Mutating a minibinder against the sulfur carrier protein ThiS

Target, sulfur carrier protein ThiS: MESQPEHTVWVNGTATSSGPGMSVAELVREMSDRQTGIAVAVNQSVLTRDEWAATILTAGDRVEIVGAVQGG

Starting binder: PSKKTIKAIVKITKRLKKYAEKHPKLKKPFKQFKTFWNNLLEPDGVNIDKVDLDVDDVDKDEFIDVLEEARSRFGGVSPIVQKIIDRLLRLVRQ

A model of the two together, with the target as the first chain:
Amino acid sequence: MESQPEHTVWVNGTATSSGPGMSVAELVREMSDRQTGIAVAVNQSVLTRDEWAATILTAGDRVEIVGAVQGG
Amino acid sequence: PSKKTIKAIVKITKRLKKYAEKHPKLKKPFKQFKTFWNNLLEPDGVNIDKVDLDVDDVDKDEFIDVLEEARSRFGGVSPIVQKIIDRLLRLVRQ
């Protein structure tokens, strides 16, 4: 079995590496110290808070995150 | 954001709902507009769905005017909100 390389997604216009099966929830945890006061859209579709863990990033996804500017 | 800005966001959202709920093509992008603000304003203790604000009926021209106000006031908040407003404008004008 071949392992797949990391996928590239766009986060706020910046190319970002994501592992296979990475969720939006995991992405937000890596990019922000807090989980409230944050709005997320994937491919121009705004996600509810409940959808973050269920939404798996795929190569070429465009993610917009508003309300969090701190990195880890 | 200021209390005045939060009140404006809530009122704009409630007015947009009045028209959007009657027009199936507008329901999804309107829901995205509301979800964006509910998520962003959560630390301020705001849930737009739980605010008891009675607004008058909104016709098509008023819906467009409210969207233009929202774009002018809040389009710079992020590309997300700007794109949602632009999509609502395009759909209502079809």
């Amino acid at each position: 079995m071949e392992s797949q390389p990391e996928h590239t997604v766009w986060v706020n216009g910046t190319a970002t590496s994501s592992g296979p099966g990475m969720s939006v929830a995991e992405l937000v945890r890596e990019m922000s110290d807090r989980q409230t006061g944050i709005a997320v859209a994937v491919n121009q579709s705004v996600l509810t808070r409940d959808e973050w863990a269920a939404t798996i990033l795929t190569a070429g996804d465009r993610v917009e995150i508003v309300g969090a500017v701190q990195g880890g | 954001p200021s209390k005045k800005t939060i009140k404006a966001i809530v009122k704009i959202t409630k007015r947009l709902k009045k028209y959007a709920e009657k027009h199936p093509k507008l329901k999804k992008p309107f829901k995205q507009f509301k979800t964006f603000w509910n998520n962003l304003l959560e630390p301020d203790g705001v849930n737009i769905d739980k605010v008891d604000l009675d607004v008058d009926d909104v016709d098509k021209d008023e819906f467009i005017d409210v969207l233009e106000e929202a774009r002018s006031r809040f389009g710079g908040v992020s590309p997300i909100v700007q794109k949602i407003i632009d999509r609502l404008l395009r759909l209502v004008r079809q």

Every structure and outcome here comes from computation, and none from a laboratory measurement.

1. Do N39D and A70I together strengthen predicted binding to the target? No, it stays about the same, and the starting binder remains the running best. In binder helix 2, N39 rests against target A39 and hydrogen-bonds to the backbone of target L47. D39 keeps the A39 contact but trades the L47 bond for a backbone hydrogen bond and a salt bridge with target R49, perhaps an even exchange. Position 70, in helix 3, makes no lasting target contact with either side chain, while binder I80 picks up target Q44.

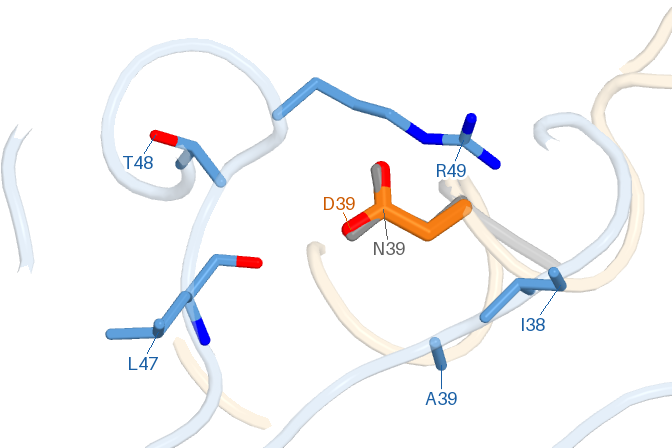
N39D near target A39, L47 and R49, with the old side chain in gray, the new one in orange and target residues in blue. Dashes in these pictures mark polar contacts in a single prediction; the description keeps to bonds found in a majority of the models.

2. Could F36Y cost the binder some of its predicted grip? Yes, the modelled grip loosens, and the mutation is dropped. Binder F36, in helix 2, lies against target A39 and V66, and Y36 touches the same residues, so the contacts alone do not explain the loss. One possibility is that tyrosine brings a hydroxyl into a nonpolar patch, where it sheds water without finding a hydrogen-bond partner.

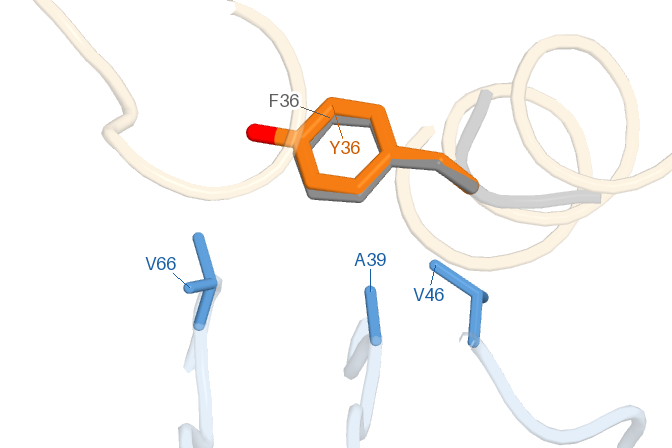
F36Y with target A39, V46 and V66.

3. Quick question: does K7R make the binder bind better in the prediction? No, computed binding is about the same, so K7 stays. This position in binder helix 1 has no persistent contact with the target as lysine or arginine. Swapping one long, positive side chain for another presumably leaves the interface undisturbed.

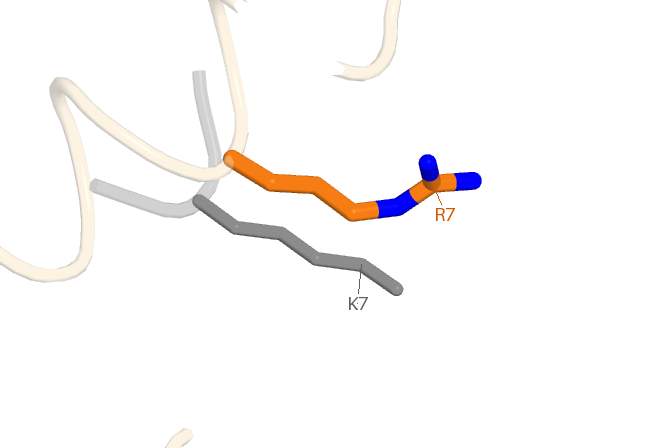
K7R, with no target residue near enough to draw.

4. How does the design with L40I and I80T stack up against the running best on predicted binding? Ahead of it, and both mutations are carried forward. In binder helix 2, L40 touches target V66, whereas I40, which branches closer to the backbone, settles against target I38 and A39. In helix 4, I80 makes nonpolar contact with target A41, E64 and V66. T80 keeps A41 and forms hydrogen bonds with E64, one involving backbone. Threonine plausibly suits this spot by offering a methyl group to the alanine and a hydroxyl to the glutamate, but the gain cannot be divided between the mutations.

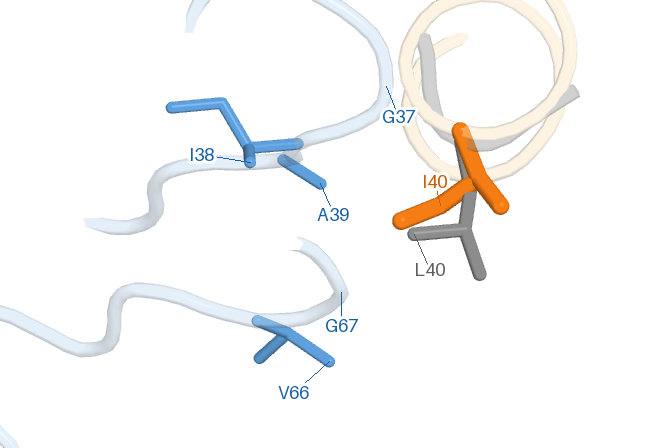
L40I with target I38, A39 and V66.

5. Do T35A and V55I strengthen the modelled binding? No, it gets weaker, and neither is kept. Binder T35, in helix 2, fits against target V46 and T48, while the shorter A35 only grazes V46. Binder position 55 lies in a loop and does not engage the target before or after. Lost packing at 35 is the likelier cause, although an indirect effect of V55I cannot be excluded.

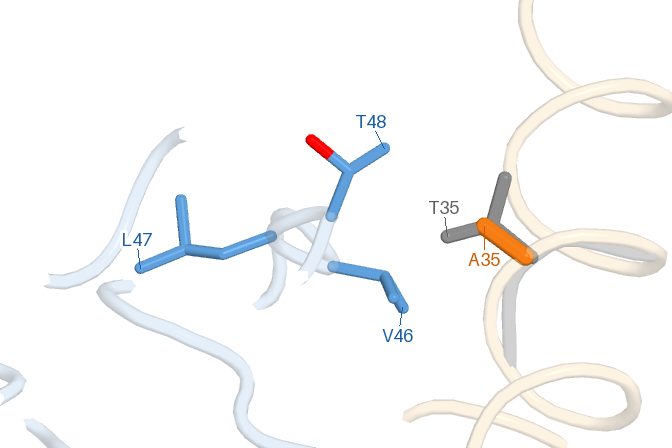
T35A with target V46, L47 and T48.

6. Could V77L cost the binder some of its predicted grip? No, the computed grip stays much as before, and the running best keeps valine. In binder helix 3, V77 just brushes target V66, and the longer L77 reaches target Q70 instead. Binder Q32 also gains contact with target S45 and a hydrogen bond to the backbone of target V46. Additional contacts in a model evidently need not add up to a better design.

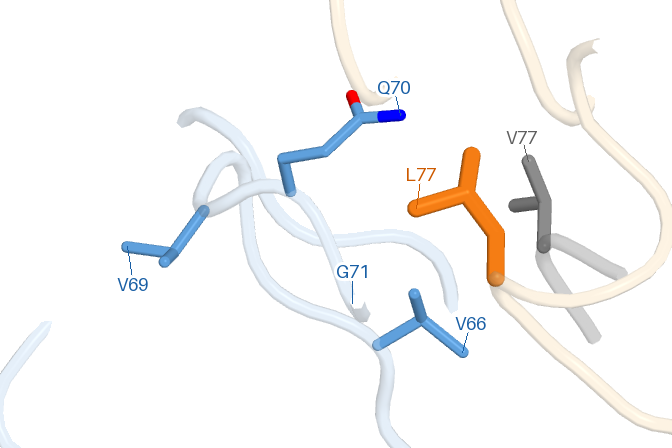
V77L with target V66, V69 and Q70.

7. Quick question: do N39V and T80K improve predicted binding? No, it comes out far worse, and both are discarded. In the running best, binder N39 hydrogen-bonds to the backbone of target L47, and binder T80 to target E64. The mutant cannot be placed on the target with confidence, so its contacts are unknown. Valine has no side-chain group for hydrogen bonding, and lysine may be too long for the space beside target A41 despite its favorable charge for E64. Either or both could be responsible.

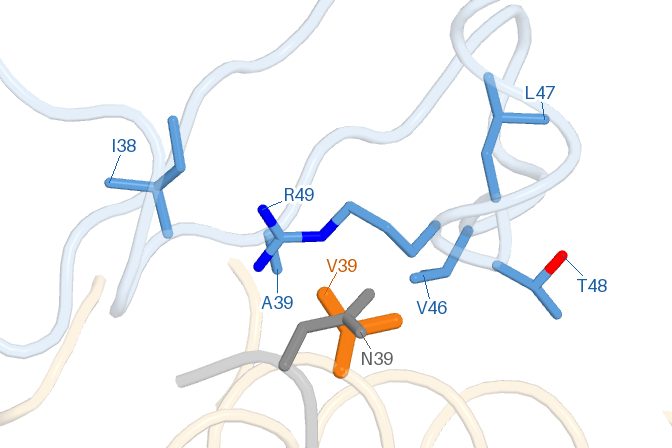
N39V with target A39, L47 and R49.

8. How does the P43G design compare with the running best on predicted binding? It comes out ahead and takes over as the running best. P43, in binder helix 2, leans on the target loop at T36 and G37, which G43 hardly reaches. Elsewhere, binder T80 gains contact with target Q44 and binder S78 loses target V66. The contacts offer no clear reason for the gain. Replacing proline's rigid ring with flexible glycine may let the binder settle more comfortably.

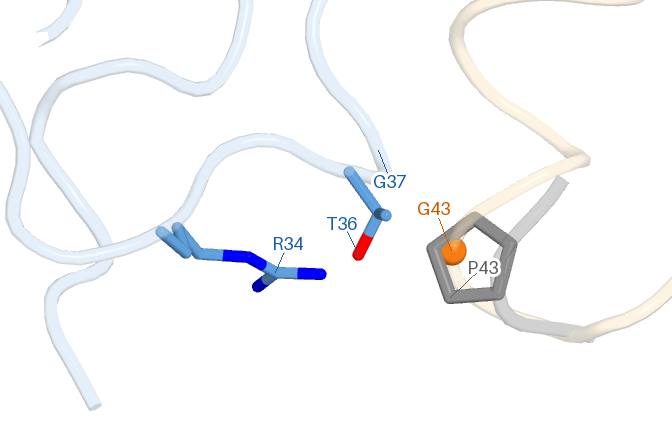
P43G with target R34, T36 and G37.

9. Do F74Y and V77L together strengthen predicted binding? No, it weakens, and the pair is set aside. Both are in binder helix 3. Position 74 has no regular target contact with either ring, and L77 skims target V66 just as V77 does, so the contacts leave the loss unexplained. V77L alone was about neutral in design 6, but that was before P43G, so the blame cannot simply pass to F74Y.

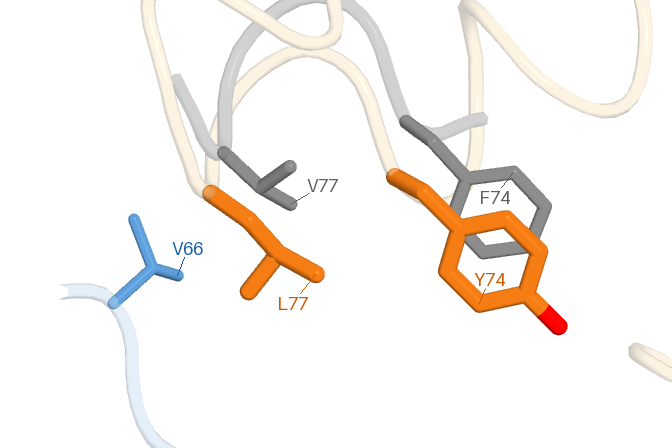
V77L and F74Y with target V66.

10. Could R15K and W37F cost the binder some of its predicted grip? No, the modelled grip tightens, and both join the running best. Neither position 15 in binder helix 1 nor position 37 in helix 2 holds a contact with the target, before or after, so contacts do not account for the gain. A smaller aromatic ring next to binder F36 might adjust how the interface helix sits, but neither mutation is tested alone.

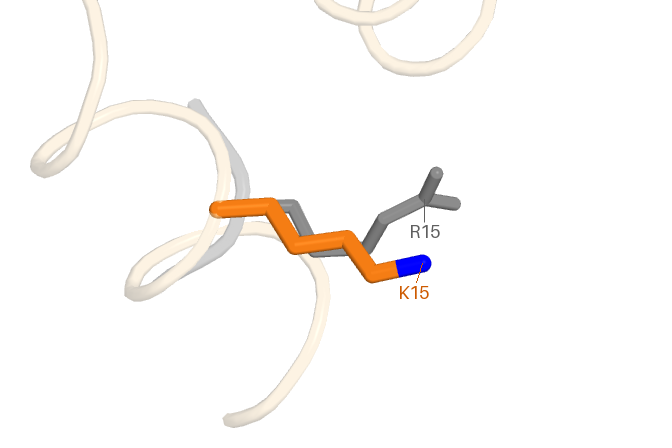
R15K, with no target residue within drawing range.

11. Quick question: do S78Y and T80N make the binder bind better in the model? No, predicted binding is far worse, and the running best stands. Binder loop residue S78 now hydrogen-bonds to target E64, and the bulky Y78 gives that up to lie against target V66. N80 retains a hydrogen bond to E64 but loses threonine's backbone bond and its contacts with target A41 and Q44. Binder K83 leaves Q44 for a salt bridge with E64, while binder I40 loses V66 and binder P79 loses E64. Such widespread change suggests that a close fit of small side chains is disrupted, though by which mutation is unclear.

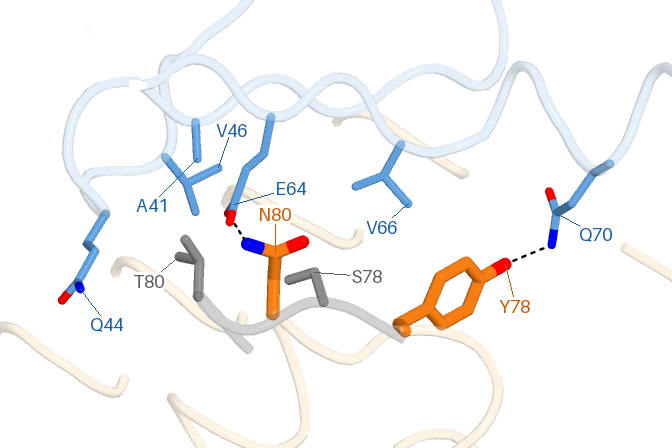
T80N and S78Y with target A41, Q44, E64 and V66.

12. How does the design with I40T and V77I stack up on predicted binding? Far behind the running best, so neither mutation survives. Binder I40 spans target I38, A39 and V66, whereas the smaller, more polar T40 reaches only A39. Binder I77 touches target V66 as lightly as valine does and also brushes V69. The likely cost is poorer filling of the nonpolar patch around position 40, although V77I may contribute.

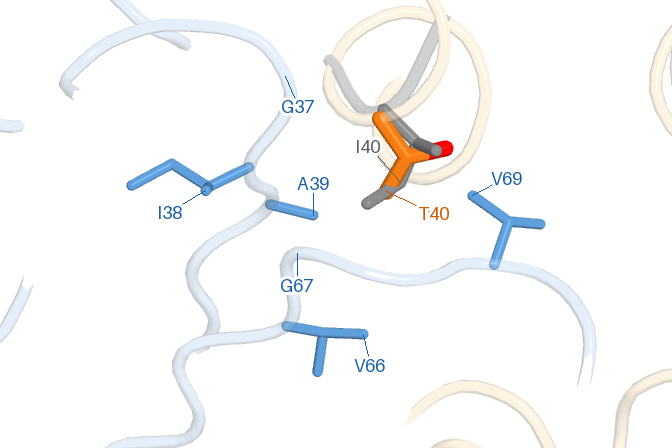
I40T with target I38, A39 and V66.

13. Do Q32S and P79I strengthen computed binding? No, it gets weaker, and both are left behind. Q32, in binder helix 2, hydrogen-bonds to target S45 and the backbone of V46, and also lies against V46. S32 keeps only a faint touch on V46, probably because serine is too short to bridge the gap. In helix 4, binder P79 rests on target E64, while I79 makes a backbone hydrogen bond with it instead. The lost glutamine bonds are a plausible cause, but removing the proline could matter too.

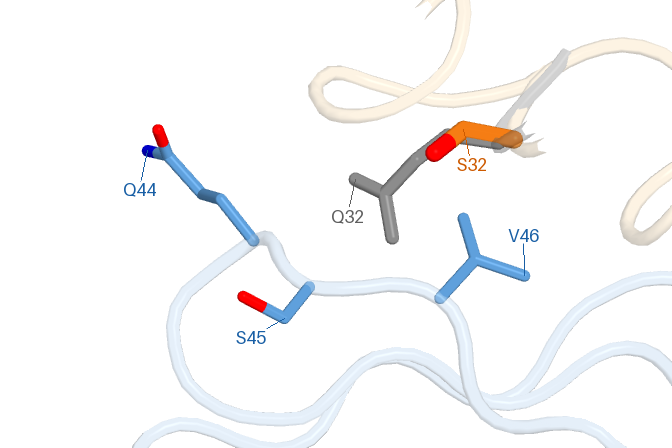
Q32S with target Q44, S45 and V46.

14. Could G43D and T80I cost the binder some of its predicted grip? Yes, the modelled grip loosens greatly, and neither is adopted. Binder G43 scarcely meets target T36 and G37, whereas D43 touches and hydrogen-bonds to T36 and forms a salt bridge with target R34. Binder I80 still contacts target A41, Q44 and E64, but threonine's hydrogen bonds to E64 vanish, and binder S78 and P79 lose hold of E64 as well. That loss may outweigh the new salt bridge, or position 43 may simply do better without a side chain.

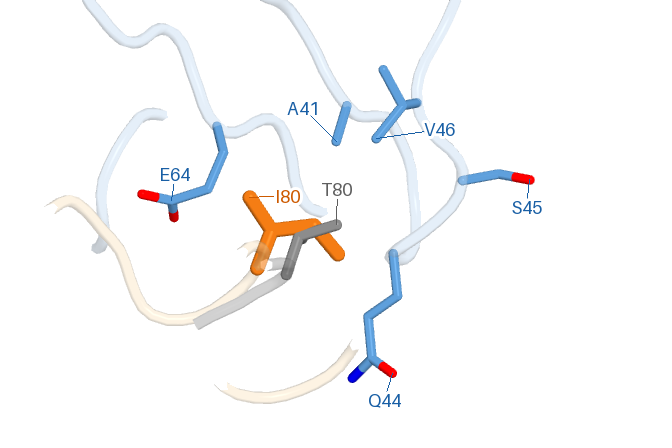
T80I with target A41, Q44 and E64.

15. Quick question: does E21D improve predicted binding? No, it stays about the same, and E21 is retained. Neither acid at this position in binder helix 1 maintains a contact with the target. Shortening the side chain while keeping its charge appears to matter little here.

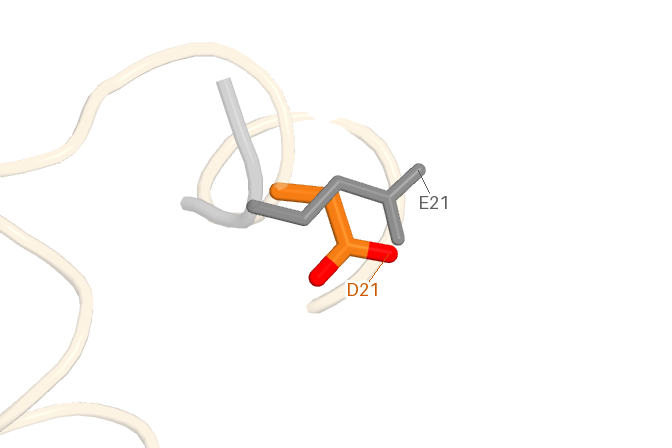
E21D, with no target residue close enough to show.

16. How does the F74Y design stack up against the running best on predicted binding? Roughly level, so F74 stays. Neither ring in binder helix 3 engages the target. Both mutations of design 9 have now been about neutral alone, which suggests that their joint loss depends on the combination or on the sequence into which they were introduced.

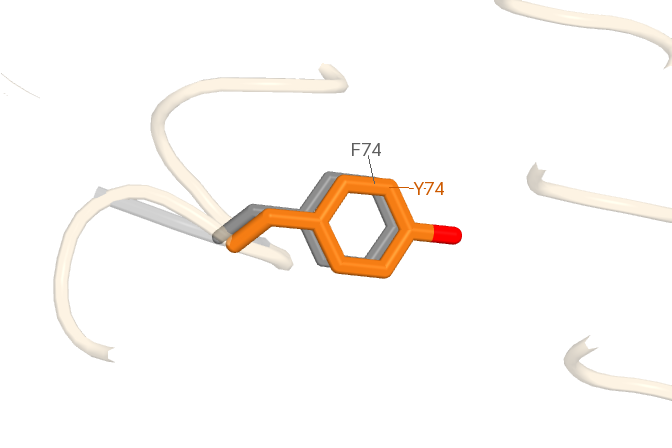
F74Y, with no target residue near enough to appear.

17. Does Q82N strengthen the modelled binding? No, it stays about the same, and the running best is unchanged. Although position 82 shares binder helix 4 with T80 and K83, neither glutamine nor asparagine makes a sustained target contact there, which probably explains why the shorter amide is tolerated.

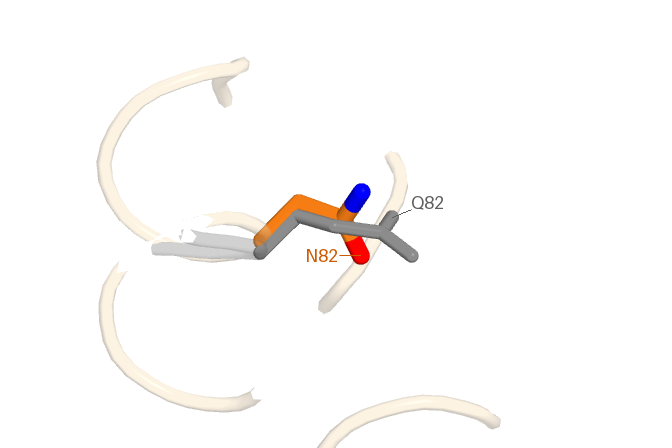
Q82N, with no target residue in drawing range.

The best design overall is design 10, which carries R15K, W37F, L40I, P43G and I80T. It is predicted to bind far better than the starting binder, and its interface is modelled with confidence.

Final binder: PSKKTIKAIVKITKKLKKYAEKHPKLKKPFKQFKTFFNNILEGDGVNIDKVDLDVDDVDKDEFIDVLEEARSRFGGVSPTVQKIIDRLLRLVRQ

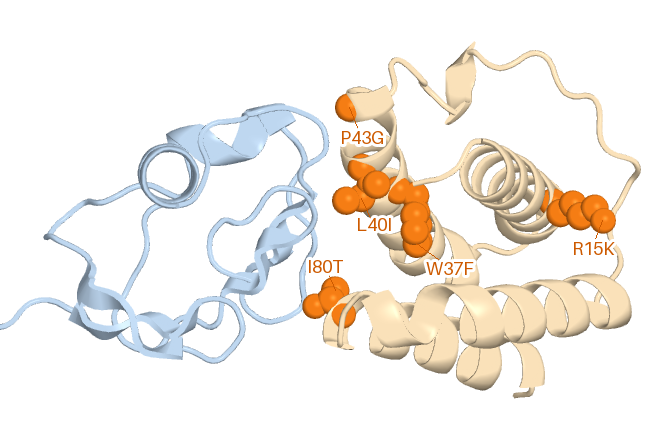
The final complex, with the target in pale blue, the binder in pale orange and the side chains that differ from the start as orange spheres.

What does ThiS want from a binder? The predictions favor nonpolar side chains from helix 2 over target I38, A39, V46 and V66, with phenylalanine at binder position 36 and isoleucine at 40. Alongside them, the favored design has binder T35 against target V46 and T48, a long amide at binder 32 reaching target S45 and V46, binder N39 bonded to the backbone of target L47, and binder E42 paired with target R49. Aspartate at 39 also appears tolerated. At binder 43, glycine is favored over proline.

Around target E64, the predictions favor small hydroxyl-bearing side chains at binder 78 and 80, with P79 between them. Binder T80 also fits against target A41 and Q44, and binder K83 hydrogen-bonds to Q44.

They disfavor tyrosine at binder 36. They also caution against shrinking binder 32, 35 or 40, putting valine at 39 or bulk at 78, and replacing T80, though these warnings all come from paired mutations. A new salt bridge is no guarantee of better predicted binding, and conservative changes away from the interface usually, but not always, leave it about the same.